# Nanobody substitutions against a Parachlamydiaceae antidote protein

A helical tyrosine, contacted by two loops of the starting nanobody, is the landmark of this site on the putative addiction module antidote protein from Parachlamydiaceae. Other tyrosines, small hydrophobic residues and several acidic side chains lie around it.

Target sequence, possibly one domain of the protein: MRKLQSYKEQLVERLKDSEYASAYLKACLDESFETNDIGVFQLAIRNVVEAHGGMTEISSKIDVNRESFYKSLSEKGNAKFFTLANAIKACGLEMDFHPIGV

Starting nanobody: QVQLQESGGGLVQPGGSLRLSCAASGDTSSIIIMGWYRQSPGKQRELVATITSRGYTFHVYSVKGRFTISRENAKNAWYLQMNSLKPEDTGVYYCHALFRDGSSSWGQGTQVTVSS

Structure prediction before any mutation:
């Protein structure tokens, strides 16, 4: 039986489900656009990275410095788009585009 | 914090329909995902469907095409339309909200029984 965990730990556990992680990233990207704050999306990717292997494994897969990667995925970070996209792909997810419906 | 209350459960025959409602009270502005979960007798609680704040939906394979998650424009209520119900859909249905800070809230559950 699972013992009590912090809200962050509970979120990370739920994000191990790839369908939930996809919904989570979509929701946080939308929030970033509505608030004009990319930090929301960057922090969301950091949480998904923690659920799908952790900072050390994922930064190694995409060949970036772990500490720089961690800082870039913070609320105040300045991650480059290619870094964000590679992190998402390394977590087993992909970005996709759909026409705005009529 | 936010309190969630389900309604609309009940007894229905196979092939029938039910509409579950989740009413949220309190400050709902930080909700980023609404979900419906269910717990069948002897099983763990499992995800059924999600809807994001912008309206993107996901339904698990076993209910895809039969269940539809939706939300009210005012964003105070969320729904699960359940069509073509089967005995295996029997269980307690819970609404769930994920907040921006990673915390969540659960409803108390509503019983759905699909039986002849």
């Amino acid at each position: 039986m699972r013992k009590l965990q912090s809200y962050k730990e509970q979120l990370v556990e739920r994000l191990k489900d790839s369908e939930y992680a996809s919904a989570y990233l979509k929701a946080c990207l939308d929030e970033s656009f509505e608030t004009n704050d990319i930090g929301v999306f960057q922090l969301a990717i950091r949480n998904v990275v923690e659920a799908h292997g952790g900072m050390t494994e994922i930064s190694s897969k995409i060949d970036v410095n772990r500490e720089s990667f961690y800082k870039s995925l913070s609320e105040k970070g300045n991650a480059k788009f290619f870094t964000l996209a590679n992190a998402i792909k390394a977590c087993g997810l992909e970005m996709d585009f759909h026409p705005i419906g009529v | 914090q936010v309190q969630l209350q389900e309604s609309g459960g009940g007894l229905v025959q196979p092939g029938g329909s039910l509409r579950l409602s989740c009413a949220a009270s309190g400050d709902t502005s930080s909700i980023i995902i609404m979900g419906w979960y269910r717990q069948s007798p002897g099983k763990q609680r499992e995800l059924v469907a999600t809807i994001t704040s912008r309206g993107y939906t996901f339904h698990v394979y076993s209910v895809k095409g039969r269940f539809t998650i939706s939300r009210e424009n005012a964003k105070n209520a969320w729904y699960l339309q359940m069509n073509s119900l089967k005995p295996e859909d029997t269980g307690v249905y819970y609404c769930h909200a994920l907040f921006r800070d990673g915390s969540s809230s659960w409803g108390q559950g509503t019983q759905v029984t699909v039986s002849s």

All structures and binding outcomes here come from computation, not experiment. Numbering is sequential along each chain, without an antibody scheme. Each design is compared with the parent sequence, the best-ranked one up to that point.

The tyrosine is target Tyr24, which meets binder Ile32 and Ile33 in CDR1 and Leu98 in CDR3.

## Serine 104 to glutamine

Binder Ser104, in CDR3, only grazes target Arg14. With glutamine, the design ranks worse. No reliable pose emerges, so contacts cannot explain the result.

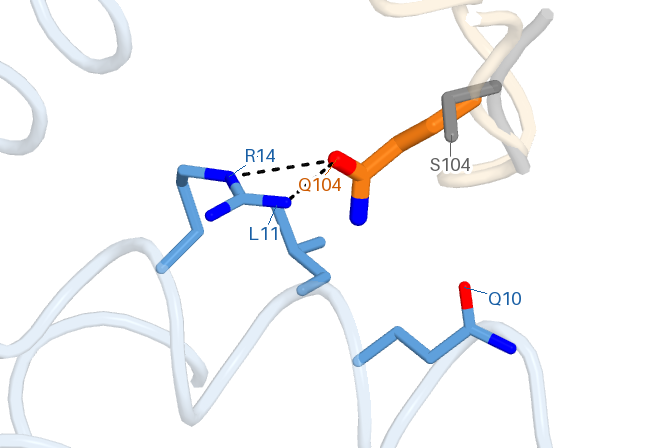
Serine 104 (gray) to glutamine (orange), with target Gln10, Leu11 and Arg14 (blue). Dashes in these pictures mark polar contacts in a single prediction; the text counts only contacts that most of the models share.

## Arginine 54 to aspartate

In CDR2, binder Arg54 lies against target Asp30 and forms a salt bridge with it. Aspartate ranks worse. The binding mode becomes uncertain, plausibly because an attractive charge pair turns repulsive.

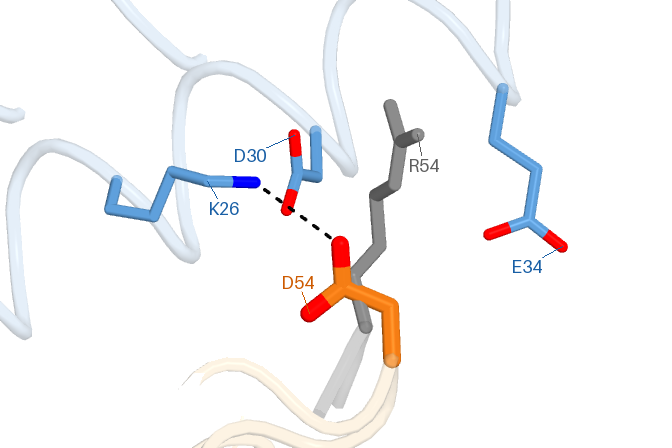
Arginine 54 to aspartate, with target Lys26, Asp30 and Glu34.

## Tyrosine 56 to isoleucine

Binder Tyr56, also in CDR2, brushes target Lys26 and Asp30. The isoleucine design ranks worse and has no dependable pose. The ring may matter more than its light contacts suggest.

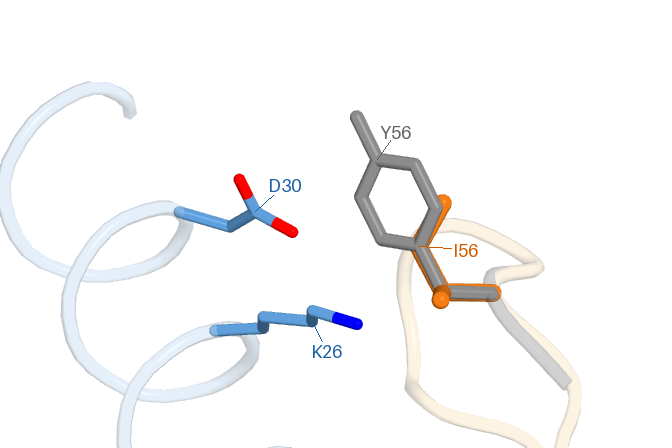
Tyrosine 56 to isoleucine, laid onto the parent's pose, with target Lys26 and Asp30.

## Glycine 102 to glutamate

Binder Gly102, in CDR3, makes only faint contact with target Tyr7 and Leu11. Glutamate ranks better and enters the parent sequence. It packs against target Leu11 and hydrogen-bonds to Asn47, while binder Ile33 gains contact with target Ala27. The side chain probably fills space that glycine leaves empty and anchors the loop through its carboxylate.

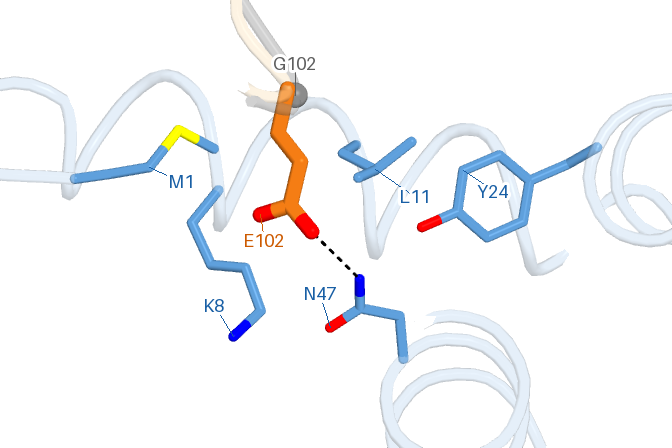
Glycine 102 to glutamate, with target Met1, Lys8, Leu11, Tyr24 and Asn47.

## Aspartate 101 to lysine

Binder Asp101, in CDR3, has no lasting contact with the target. Reversing its charge makes the design rank worse. Lysine finds no steady partner either. Binder Ile32 gains packing on target Ala27, and binder Arg54 a salt bridge to target Asp30, so the contacts leave the decline unexplained.

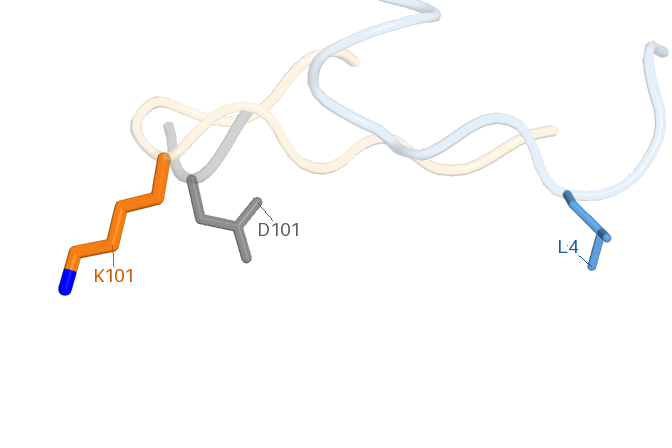
Aspartate 101 to lysine, with target Leu4.

## Glutamate 102 to glutamine

Binder Glu102 rests on target Leu11 and hydrogen-bonds to Asn47. Its neutral counterpart ranks worse. Glutamine keeps the Leu11 contact and adds packing and a hydrogen bond with target Tyr24, but loses Asn47. Since the two side chains are similar in size, the carboxylate itself seems to matter.

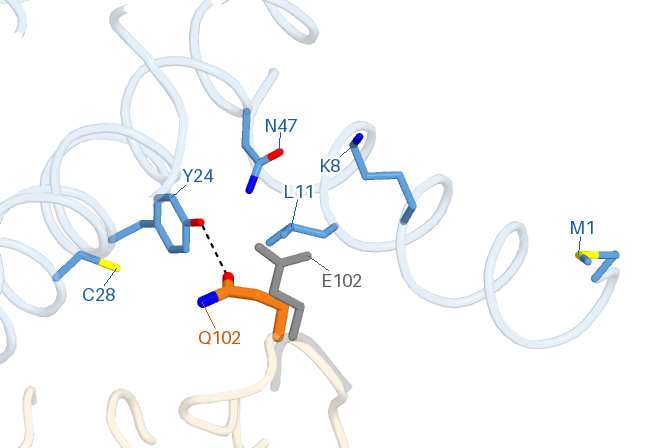
Glutamate 102 to glutamine, with target Met1, Lys8, Leu11, Tyr24, Cys28 and Asn47.

## Isoleucine 32 to leucine and arginine 54 to tyrosine

In the current parent, binder Ile32 just reaches target Ala27 and Cys28, while binder Arg54 contacts target Asp30 and pairs with Glu34. This design ranks far better, and both substitutions carry forward.

Leu32 settles against target Ala27. Tyr54 spreads across target Asp30, Glu31 and Glu34, hydrogen-bonding to Glu31. A broad ring with a hydroxyl may suit this acidic stretch better than a flexible charge, though the gain cannot be assigned to either substitution alone.

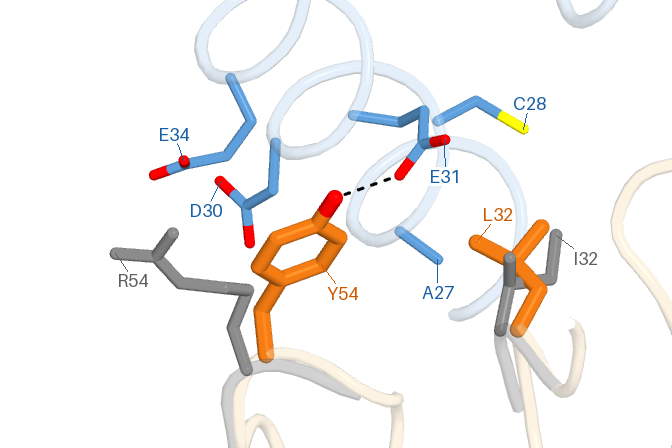
Isoleucine 32 to leucine and arginine 54 to tyrosine, with target Ala27, Cys28, Asp30, Glu31 and Glu34.

## Serine 104 to isoleucine

Binder Ser104 now lightly touches target Tyr7, Gln10 and Arg14. Isoleucine here ranks worse. It packs on target Gln10, while binder His96 leaves target Arg14 to pack against and hydrogen-bond with Tyr20. Extra bulk may disturb the seating of CDR3, which would also fit the glutamine result.

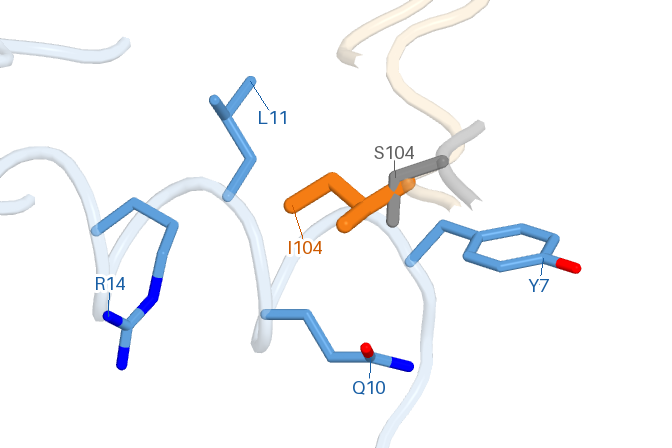
Serine 104 to isoleucine, with target Tyr7, Gln10, Leu11 and Arg14.

## Serine 103 to glutamate

Binder Ser103, in CDR3, sits against target Tyr7. The glutamate design ranks far worse. The Tyr7 contact survives and offers no explanation. Another negative charge next to binder Asp101 and Glu102 may be unfavorable.

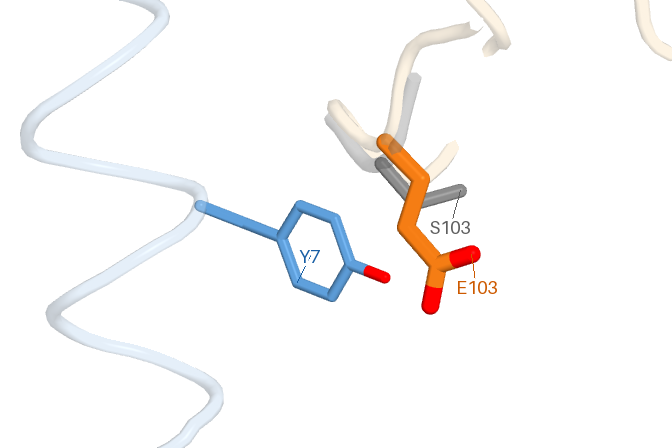
Serine 103 to glutamate, with target Tyr7.

## Tyrosine 54 to arginine and serine 104 to methionine

Binder Tyr54 covers target Asp30, Glu31 and Glu34, and binder Ser104 skims target Tyr7, Gln10 and Arg14. Together, the substitutions rank far worse.

Arg54 contacts target Asp30 and forms a salt bridge with Glu34, but gives up Glu31. Met104 packs on target Leu11 and Arg14, and binder His96 again shifts from Arg14 to Tyr20. Binder Leu32 and Thr50 lose their contacts with target Ala27 and Tyr20, respectively. Either substitution could be responsible.

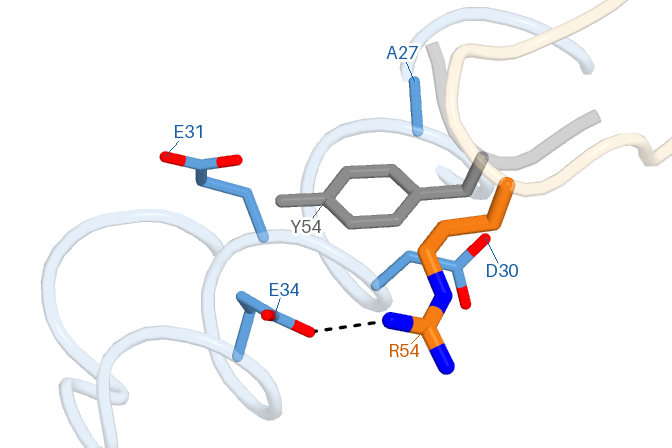
Tyrosine 54 to arginine, with target Ala27, Asp30, Glu31 and Glu34.

## Threonine 52 to tryptophan and tyrosine 56 to tryptophan

In CDR2, binder Thr52 lies on target Ala27 and binder Tyr56 on target Lys26. The double tryptophan design ranks far worse. It cannot be placed with confidence. Crowding against the helix is plausible, but the two effects cannot be separated.

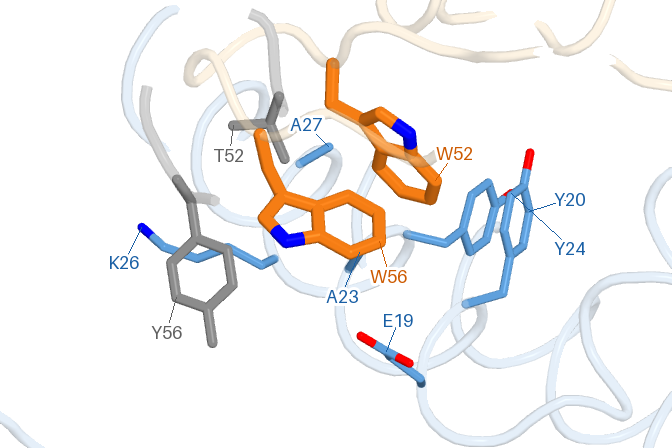
Threonine 52 and tyrosine 56 to tryptophan, with target Glu19, Tyr20, Ala23, Tyr24, Lys26 and Ala27.

## Phenylalanine 58 to aspartate and serine 103 to proline

Binder Phe58, in CDR2, has no persistent target contact in this parent, and binder Ser103 touches target Tyr7. The pair ranks far worse.

Asp58 brings a like charge close to target Glu19. Pro103 keeps the Tyr7 contact, but binder Arg100 loses its packing on target Glu31, and binder Glu102 loses target Leu11 and Asn47. New packing on target Tyr20 and Ala23 apparently does not compensate. Charge repulsion and a proline-constrained loop could both contribute.

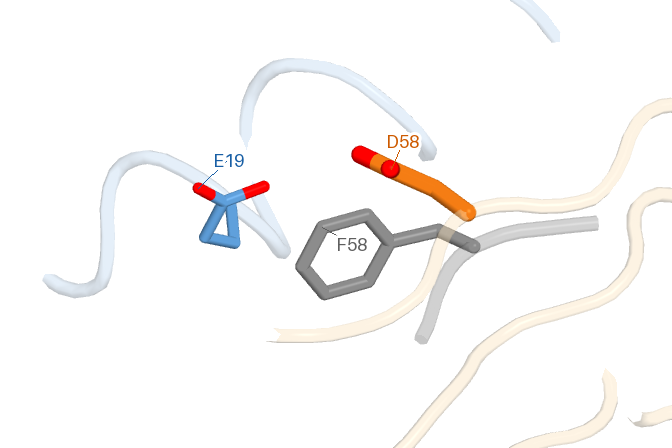
Phenylalanine 58 to aspartate, with target Glu19.

## Phenylalanine 58 to asparagine

Binder Phe58, still without a steady partner, is this time replaced alone. Asparagine ranks better and joins the parent sequence. It only grazes target Glu19, Ser22 and Ala23, but binder Thr50 gains packing on Ala23. A smaller, neutral residue may let CDR2 sit closer without repelling Glu19.

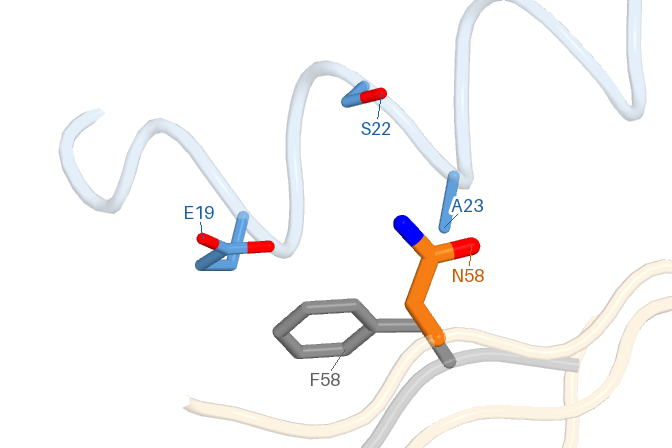
Phenylalanine 58 to asparagine, with target Glu19, Ser22 and Ala23.

## Threonine 52 to tyrosine

Binder Thr52 packs against target Ala27. With tyrosine in its place, the design ranks far worse. No trustworthy pose is found, as in the design containing tryptophan here. There is probably too little room for a ring against this helix.

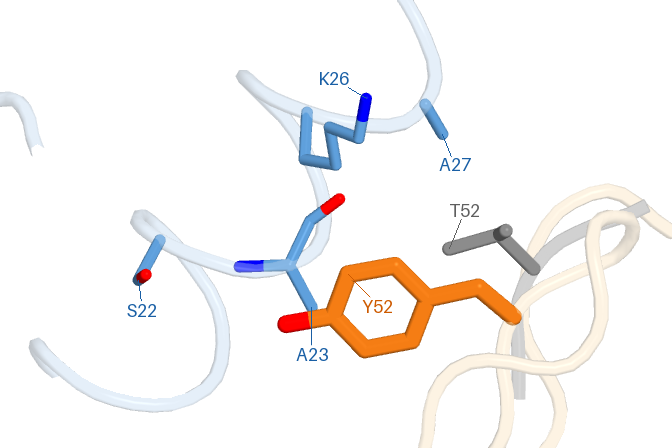
Threonine 52 to tyrosine, with target Ser22, Ala23, Lys26 and Ala27.

## Threonine 50 to isoleucine

Binder Thr50, in CDR2, contacts target Tyr20 and Ala23. Isoleucine ranks about the same and is not kept. It retains both contacts, while binder Tyr56 gains target Ala23 and binder Val60 loses target Glu19. A branched shape seems to suffice, with or without the hydroxyl.

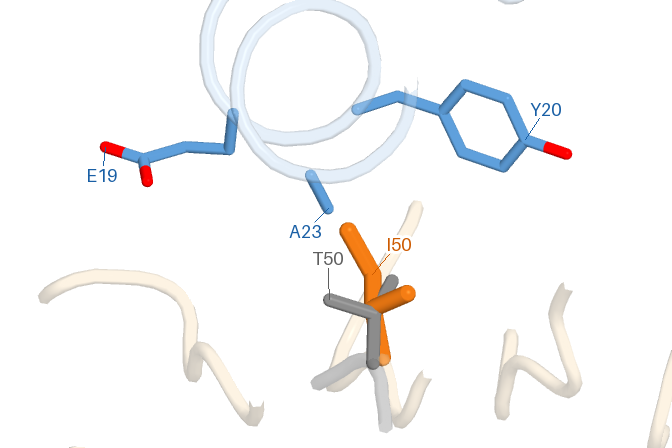
Threonine 50 to isoleucine, with target Glu19, Tyr20 and Ala23.

## Serine 103 to lysine

Binder Ser103 still rests on target Tyr7. Lysine leaves the ranking essentially unchanged, so serine stays. The Tyr7 contact persists, suggesting that glutamate's penalty here comes from negative charge more than length.

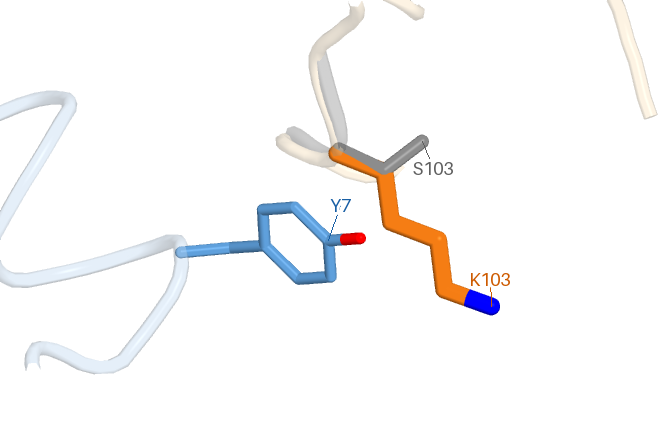
Serine 103 to lysine, with target Tyr7.

## The final design

The best design combines isoleucine 32 to leucine, arginine 54 to tyrosine, phenylalanine 58 to asparagine and glycine 102 to glutamate. It ranks far better than the start, and its interface is predicted with confidence.

Final sequence: QVQLQESGGGLVQPGGSLRLSCAASGDTSSILIMGWYRQSPGKQRELVATITSYGYTNHVYSVKGRFTISRENAKNAWYLQMNSLKPEDTGVYYCHALFRDESSSWGQGTQVTVSS

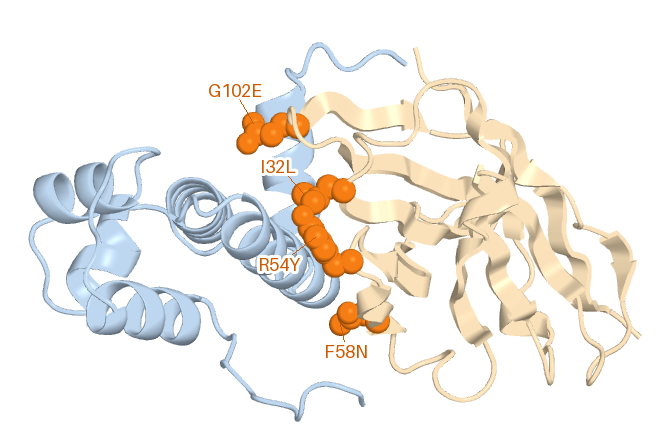
The final complex, with the target pale blue, the binder pale orange and the substituted side chains as orange spheres.

## What the target wants from a binder

The predictions favor compact, largely nonpolar side chains over target Tyr20, Ala23, Tyr24 and Ala27, supplied by binder Leu32, Ile33, Thr50, Thr52 and Leu98. Binder position 50 accepts threonine or isoleucine. Binder Tyr56 covers target Lys26, and framework residues Leu47 and Val60 extend the interface to target Glu19.

At the acidic stretch, the favored arrangement has binder Tyr54, introduced alongside Leu32, across target Asp30, Glu31 and Glu34, with binder Arg100 forming a salt bridge to Glu31. In CDR3, position 102 prefers glutamate, which in the final model packs on target Leu11, hydrogen-bonds to Asn47 and pairs with Lys8. Binder His96 hydrogen-bonds to target Arg14. Small, neutral asparagine suits binder position 58, and serine or lysine suits 103.

In the binder, the predictions argue against an aromatic ring at 52, isoleucine at 56, lysine at 101 and enlarging Ser104. They also disfavor negative charge at 54 and 103, and possibly at 58, where aspartate appears only together with proline at 103.